A computed minibinder against an actinobacterial thioesterase: notes on the interface

The target is 1,4-dihydroxy-2-naphthoyl-CoA hydrolase from Actinomycetota, an enzyme of menaquinone (vitamin K2) biosynthesis; the sequence used may be only one domain of it.

Target sequence: MLRTAGTLVERMGIELVEAAPERLVATMPVAGNTQPYGLLHGGASVVLAETLGSVGAALHAGPDRVAVGVDVNATHHRAVREGTVTGTAEPLHLGRTTASYQVVVTDEAGRRVCTARITSQLRDAPPR

The site mixes greasy and charged surface. Target helices supply Val9, Thr51, Val55, Ala58 and Leu59, and strands supply Leu16 to Ala20 with Arg65 and Val66. Loops add the N-terminal stretch Met1 to Thr4, then Ile14, Pro21, Glu22, Gly62 to Asp64, and the C-terminal Ala125, Pro126 and Arg128.

The binder is a 63-residue minibinder with three helices and a C-terminal loop.

Starting design: DRNREMLLRASAAILISQAAFRGDTKLEARLKRIYASPDFEEEMERAIRELEEENGGPVVVFQ

Folding the sequences together gives this model.
């Protein structure tokens, strides 16, 4: 039976609110995604960023190719204790064989929380 | 509008990729046909509902 990527994204409360190859936006609550001291877990920011980069790469690839994540780089700038963070993805490169997105995660005041680069490789869909 | 269509297209691309990885050629072909359809939004929304009924829960949730 089909079981999709909604498991982790759904558990983390990630909601994709804008999607286009040139720009994607998603939100994620801090609650439920915290490290032991109650701050947003840096890994949660990475999952948000990778989700956005993967969706962008999939849109660029279209129905006849698959996008496979091959690199994630992230730098964490600021702690967040509560509220909602927003990830905004914009392309760095949309090519035939690779797609690369920069994702910036911001807090509710618009302050930069995390900067990430997500790179995917585009491959022809396997015949089986 | 355009945002809703693009969210559905992202869902379709992900589902097509998953079907291809799994070797589910009937679903892959169906979704590719829907992707190319002039009635994409209606057909894709229907396909998602049917898949969710079969799955017993969400398959791809973008809102």
């Amino acid at each position: 039976m089909l079981r999709t990527a909604g498991t982790l994204v759904e558990r983390m409360g990630i909601e994709l609110v804008e999607a286009a190859p040139e720009r994607l936006v998603a939100t994620m609550p801090v609650a439920g995604n915290t490290q032991p001291y109650g701050l947003l877990h840096g890994g949660a920011s990475v999952v948000l960023a990778e989700t956005l980069g993967s969706v962008g790469a999939a849109l660029h690839a279209g129905p006849d190719r698959v996008a496979v994540g091959v690199d994630v780089n992230a730098t964490h700038h600021r702690a967040v204790r509560e509220g909602t963070v927003t990830g905004t993805a914009e392309p760095l490169h949309l090519g035939r064989t690779t797609a690369s997105y920069q994702v910036v995660v911001t807090d509710e005041a618009g302050r930069r929380v995390c900067t990430a680069r997500i790179t995917s490789q585009l491959r022809d869909a396997p015949p089986r | 509008d355009r945002n809703r269509e693009m969210l559905l297209r992202a869902s379709a691309a992900i589902l097509i990729s998953q079907a291809a990885f799994r070797g589910d050629t009937k679903l892959e072909a169906r979704l590719k046909r829907i992707y190319a359809s002039p009635d994409f939004e209606e057909e894709m929304e229907r396909a998602i509902r049917e898949l969710e009924e079969e799955n017993g829960g969400p398959v791809v949730v973008f809102q």

Helix 1 of the binder does most of the work at the start. Its Met6 sits against target Ala19, Pro21 and Leu59, and its Leu7 against Leu16 and Ala19. Binder Asn3 hydrogen-bonds to the backbone of target Val17 and Ala19, while binder Arg2 forms a salt bridge with target Glu22. On helix 2, binder Lys32 pairs with target Asp64, and in the loop binder Phe62 rests on target Leu16 and Val55.

All structures here are models, and every effect on binding is a computed score of the interface, not a laboratory measurement. The starting design is the first baseline, and each round is compared with the baseline of the moment.

1. The first round makes the substitution V60S in the binder's C-terminal loop. Val60 has only a glancing contact with target Thr4. The change is predicted to be tolerated, and the baseline stays as it is. Ser60 makes similarly light contact with target Arg3, Thr4 and Gly6. Probably the valine had little contact to lose, so trading a greasy side chain for a small polar one costs little.

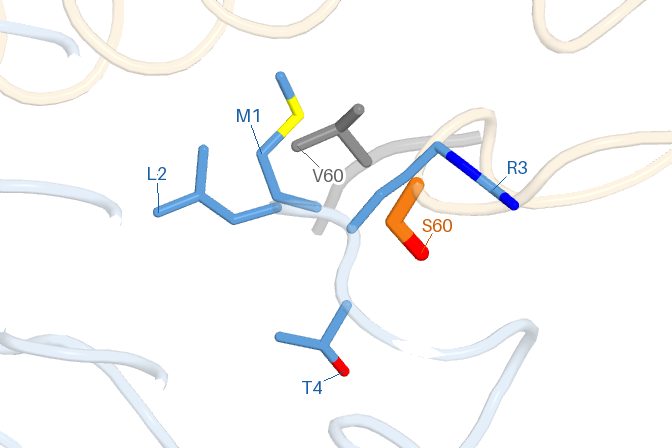
Close-up of V60S, with the old side chain in gray, the new one in orange and target residues Met1, Leu2, Arg3 and Thr4 in blue. The close-ups each come from a single predicted structure, whose polar contacts are dashed; the discussion ignores those that don't recur across predictions.

2. This round tests E54D on helix 3 of the binder, where Glu54 has no lasting contact with the target. Binding is predicted to be essentially unchanged, so the baseline is kept. Asp54 also finds no stable partner, although binder Ser11, far along the chain, now rests on target Leu2. The likely reason for the neutral result is that the charge is preserved at a position that does not engage the target.

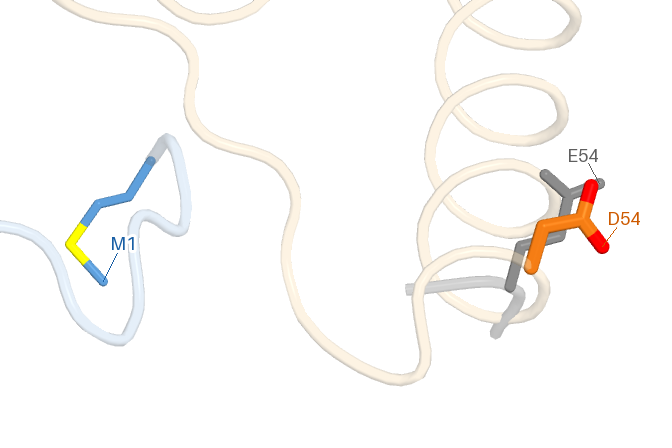
Close-up of E54D, with target residue Met1 drawn.

3. Two substitutions are made together, E54V and V59N. Glu54 is the unengaged helix 3 residue of the previous round; Val59, in the loop, lightly touches target Leu2 and Thr4. The pair is predicted to be tolerated, and the baseline does not change. Val54 still makes no lasting contact, and Asn59 has slight contacts with target Thr4, Ala5 and Thr7. Neither position seems to bear much of the interface, though a joint test cannot exclude small effects that cancel.

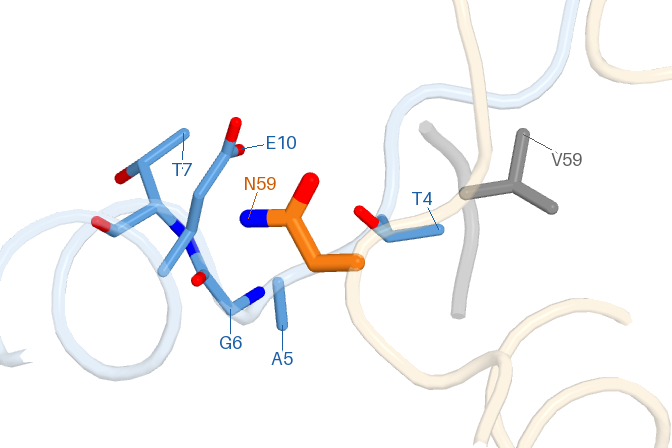
Close-up of V59N, with the old binder laid onto the new pose and target residues Thr4, Ala5, Gly6, Thr7 and Glu10 drawn.

4. Here the substitution is Q18E, on helix 1. Gln18 of the binder just reaches target Arg3. The prediction is again neutral, and the baseline carries on unaltered. An acid near an arginine might be expected to form a salt bridge, but the model shows none, and Glu18 has no stable contact at all. The original contact was slight, which probably explains why losing it matters so little.

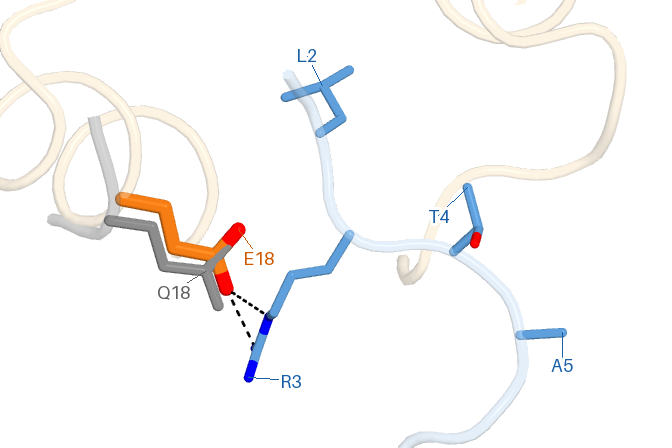
Close-up of Q18E, with target residues Leu2, Arg3, Thr4 and Ala5 drawn.

5. Round five turns to the greasy part of helix 1 with M6L. Met6 lies against target Ala19, Pro21 and Leu59. The substitution is predicted to weaken binding, and methionine stays in the baseline. The model does not settle on a trustworthy placement for this variant, so there are no new contacts to read. Leucine is also apolar, so greasiness alone does not account for the loss, and the contacts leave it unexplained.

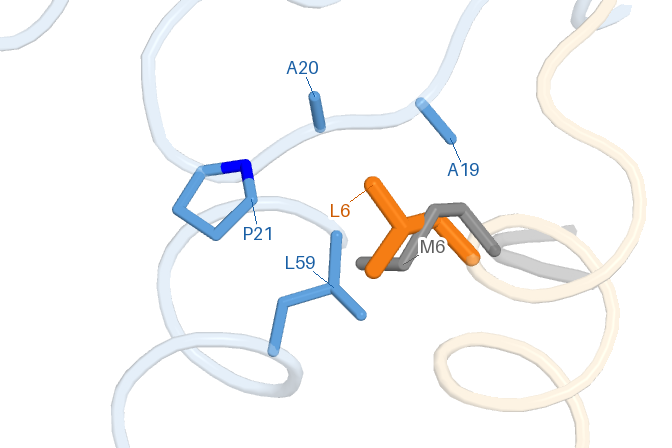
Close-up of M6L, with target residues Ala19, Ala20, Pro21 and Leu59 drawn.

6. The substitution is A13L, also on helix 1. Ala13 is a small side chain resting on target Ala58. The change is predicted to be strongly advantageous, and Leu13 enters the baseline. It keeps the contact with target Ala58 and adds Leu59, Gly62 and Pro63. Meanwhile, binder Ala10 loses its contact with target Leu59 and binder Ile16 its contact with Pro63. The larger apolar side chain probably more than repays those losses by covering more of a largely apolar surface.

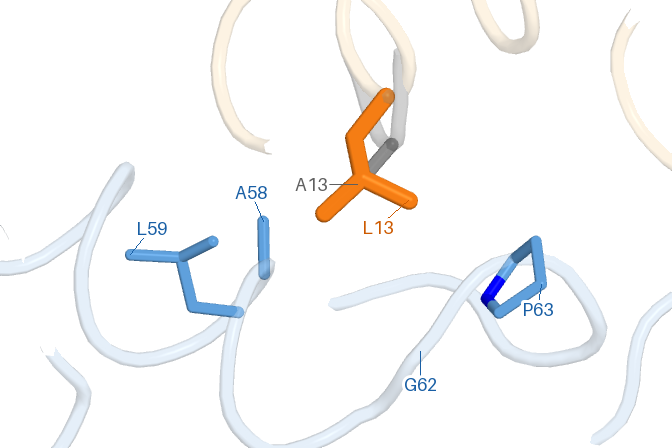
Close-up of A13L, with target residues Ala58, Leu59, Gly62 and Pro63 drawn.

7. With Leu13 in place, this round makes L7A. Leu7, on helix 1, contacts target Leu16, Glu18 and Ala19. The shorter side chain is predicted to be damaging, and Leu7 is retained. Ala7 keeps only a faint touch on target Ala19. The simplest inference is size: alanine is too short to hold the contacts that leucine made.

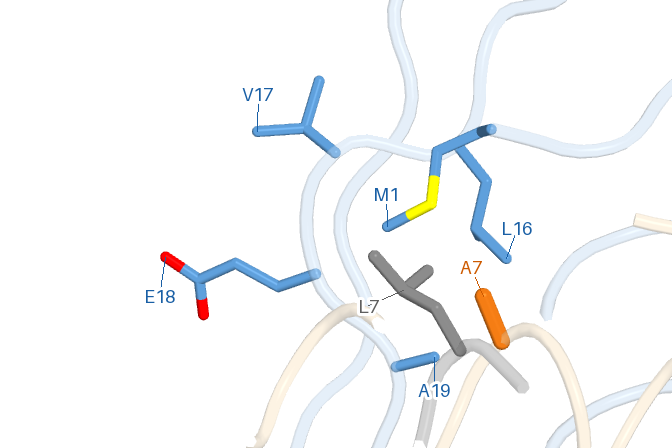
Close-up of L7A, with target residues Met1, Leu16, Val17, Glu18 and Ala19 drawn.

8. Position 6 returns with M6E. In the current baseline, Met6 contacts target Ala19, Ala20 and Leu59. The substitution is predicted to weaken binding severely, so Met6 remains. Glu6 only grazes target Ala19 and Ala20. Around it, binder Arg2 loses its salt bridge with target Glu22, binder Asn3 its hydrogen bond to the backbone of Ala19, and binder Leu13 its contact with Ala58. A few new contacts, such as binder Ile14 with target Met1 and Val55, do not compensate. A negative charge is probably a poor match for this apolar patch.

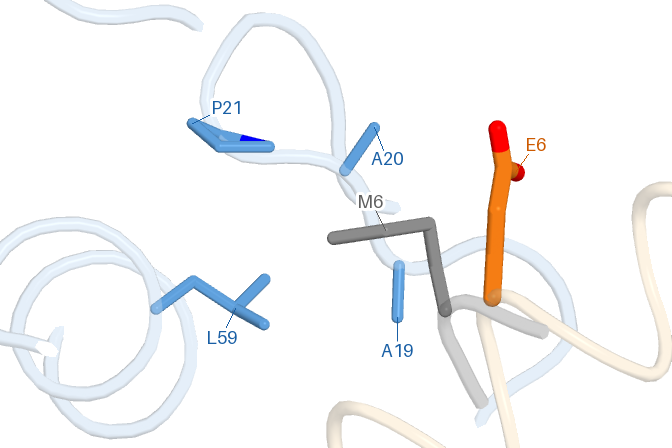
Close-up of M6E, with target residues Ala19, Ala20, Pro21 and Leu59 drawn.

9. The next substitution is L13Y, at the position changed in round six. Leu13 covers target Ala58, Leu59, Gly62 and Pro63. Tyrosine is predicted to be highly damaging, and leucine is kept. No reliable pose emerges for the variant, so its contacts cannot be compared. Tyrosine is bulkier than leucine and carries a polar hydroxyl; either could be the problem, but the model does not show which.

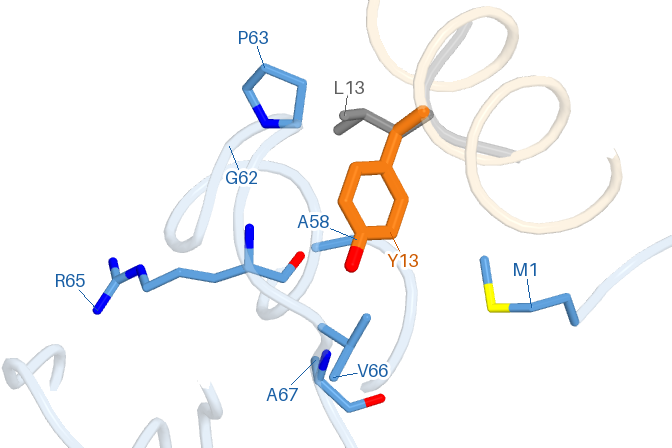
Close-up of L13Y, with the variant laid onto the earlier design's pose and target residues Met1, Ala58, Gly62, Pro63, Arg65, Val66 and Ala67 drawn.

10. Back in the loop, the round tests V60T. Val60 makes light contact with target Arg3 and Thr4. The substitution is predicted to be tolerated, leaving the baseline in place. The backbone of Thr60 now hydrogen-bonds to target Arg3, while binder Phe62 loses its contact with target Val55. That gain and loss may roughly offset each other, in keeping with the neutral result for serine here.

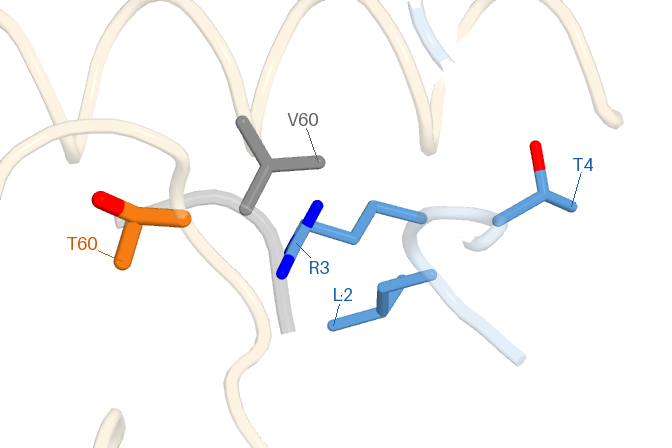
Close-up of V60T, with target residues Leu2, Arg3 and Thr4 drawn.

11. Two alanines are replaced together, A20R on helix 1 and A36R on helix 2. Ala20 only brushes target Arg128, and Ala36 has no stable contact. The pair is predicted to strengthen binding, and both arginines join the baseline. The side chain of Arg20 hydrogen-bonds to the backbone of target Pro63 and rests on Ala125, while Arg36 forms a salt bridge with target Asp64. Opposite charges plausibly help at position 36, but the two substitutions were never separated, so the gain belongs to the pair.

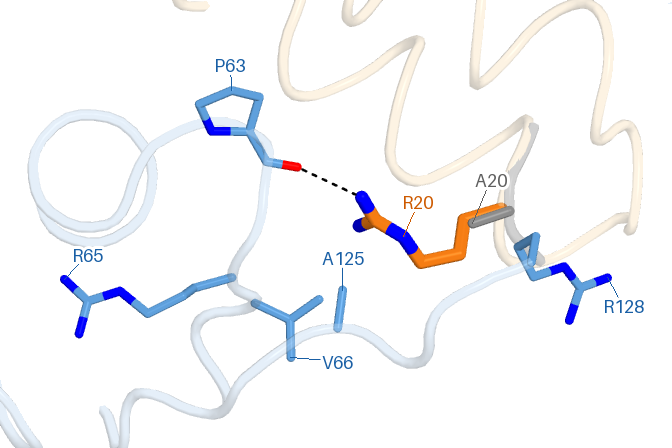
Close-up of A20R, with target residues Pro63, Arg65, Val66, Ala125 and Arg128 drawn.

12. This round combines I16F on helix 1 with N55Q on helix 3. Ile16 lightly touches target Pro63. Asn55 is busier: it contacts target Met1 and Arg3, and hydrogen-bonds to Arg3 through both its side chain and its backbone. Together the substitutions are predicted to be severely damaging, and neither is kept. Phe16 still only skims target Pro63, and Gln55 has no lasting contact. Binder Arg20 also loses its contacts with Pro63 and Ala125, despite a new salt bridge between binder Glu28 and target Arg128. The lost Asn55 contacts are a likely contributor, but the blame cannot be divided.

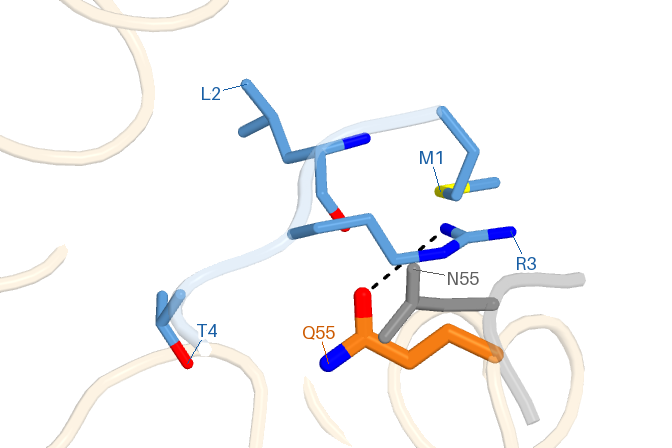
Close-up of N55Q, with target residues Met1, Leu2, Arg3 and Thr4 drawn.

13. M6F puts an aromatic ring at position 6. Met6 contacts target Ala19 and Leu59 in this baseline. The change is predicted to be tolerated, and methionine stays. Phe6 reaches target Ala19, Ala20, Pro21 and Leu59, while binder Asn55 loses Met1 and binder Val61 loses Thr4 and Val9. Phenylalanine is large and apolar, which probably suits this patch, with the losses elsewhere perhaps cancelling any benefit.

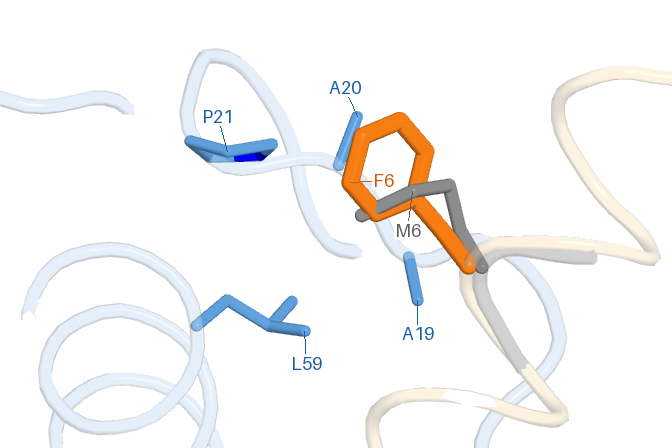
Close-up of M6F, with target residues Ala19, Ala20, Pro21 and Leu59 drawn.

14. Position 7 is revisited with L7K. Leu7 lies against target Leu16, Val17, Glu18 and Ala19. Lysine is predicted to be advantageous, and Lys7 enters the baseline. Its side chain hydrogen-bonds to the backbone of target Leu16 and still rests on that residue, though it gives up the other contacts. Binder Asn55 now contacts Leu2 rather than Met1, with a hydrogen bond to the Leu2 backbone. Lysine probably succeeds where alanine failed because it is long enough to keep a contact and polar enough to add a hydrogen bond.

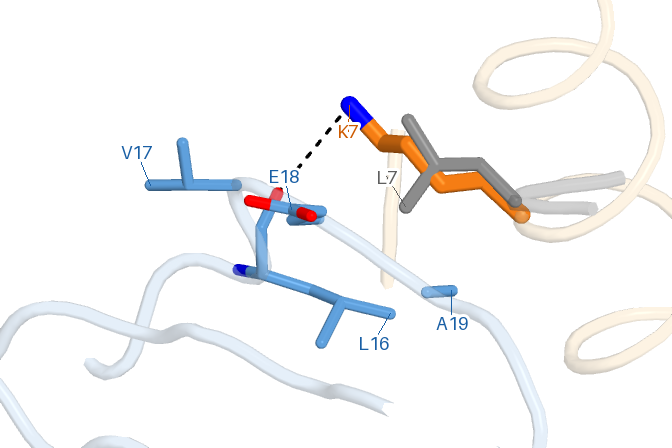
Close-up of L7K, with target residues Leu16, Val17, Glu18 and Ala19 drawn.

15. N3L and R22H are made together, both on helix 1. The side chain of Asn3 hydrogen-bonds to the backbone of target Val17 and Ala19 and lies on Glu18; that of Arg22 hydrogen-bonds to the backbone of target Met1. The pair is predicted to weaken binding, so both original residues stay. Leu3 rests on target Val17 and Glu18 without the hydrogen bonds, and His22 scarcely meets Met1. Lost polar contacts are the probable cause, with the share of each substitution unknown.

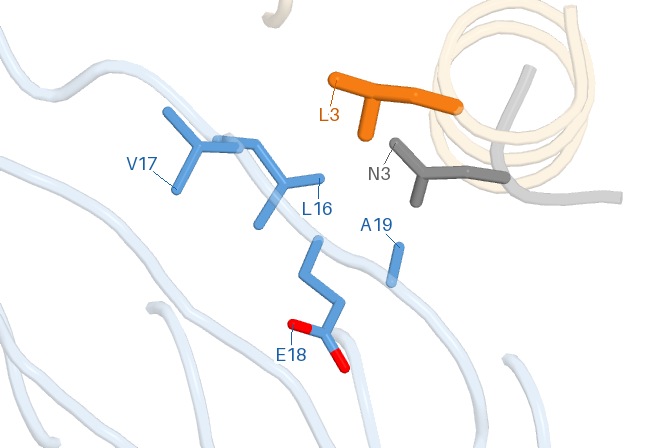
Close-up of N3L, with target residues Leu16, Val17, Glu18 and Ala19 drawn.

16. M6F is made again on the newer baseline, now with Q63R at the end of the loop. Met6 contacts target Ala19, Ala20, Pro21 and Leu59; Gln63 has no stable contact. The combination is predicted to be neutral, and the baseline stands. Phe6 covers the same four target residues as Met6, and Arg63 finds no partner. This fits a patch that accepts either large apolar side chain.

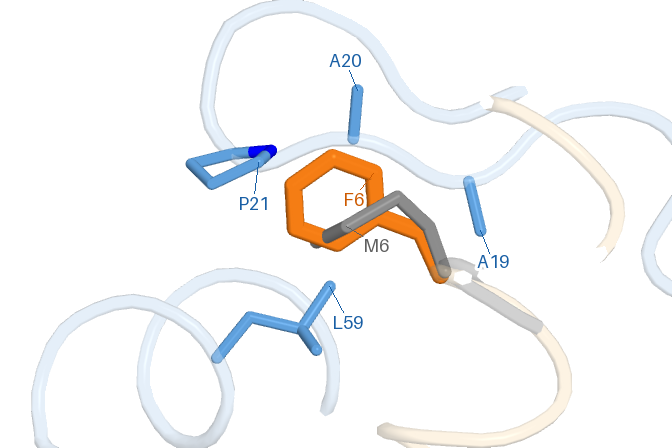
Close-up of M6F, with target residues Ala19, Ala20, Pro21 and Leu59 drawn.

The best design is therefore the baseline set in round fourteen, which carries L7K, A13L, A20R and A36R. It is predicted to bind far more strongly than the starting design, with a confidently modelled interface.

Final design: DRNREMKLRASALILISQARFRGDTKLEARLKRIYRSPDFEEEMERAIRELEEENGGPVVVFQ

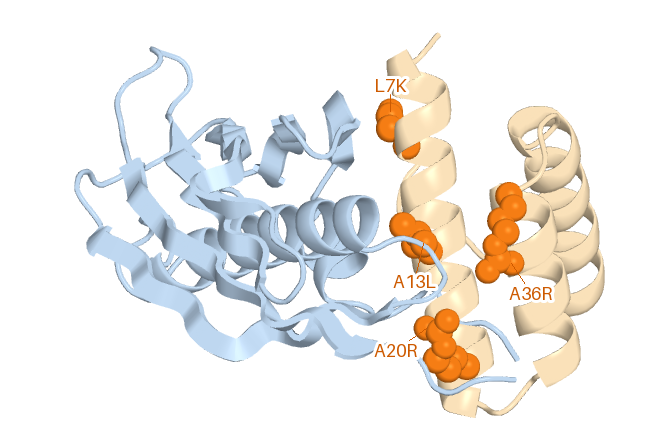
The whole final complex, with the target in pale blue, the binder in pale orange and the side chains that differ from the start as orange spheres.

What this target wants from a binder, as far as the predictions go, is a first helix that matches a greasy patch with polar contacts around it. At position 6, facing target Ala19, Ala20, Pro21 and Leu59, they favor methionine or phenylalanine; glutamate is strongly disfavored, and leucine also does worse for reasons the contacts do not show. At position 13, over target Ala58 to Pro63, they favor leucine over both small alanine and bulkier, more polar tyrosine. Position 7 favors a long side chain, with lysine ahead of leucine and alanine behind both.

Polar partners matter too. The predictions favor keeping Asn3 and Arg22, which reach the target's backbone, and Asn55 near its N-terminus, although these positions were tested only in combinations. Arginines at 20 and 36 are favored as a pair, with target Asp64 a natural partner for positive charge. Positions 18, 54, 59, 60 and 63 touch the target little and tolerate the changes tried, so they offer room for other needs but little obvious leverage on binding. The main things to avoid are a negative charge on the greasy patch, shortened side chains where contact depends on reach, and the loss of hydrogen bonds to the target's backbone.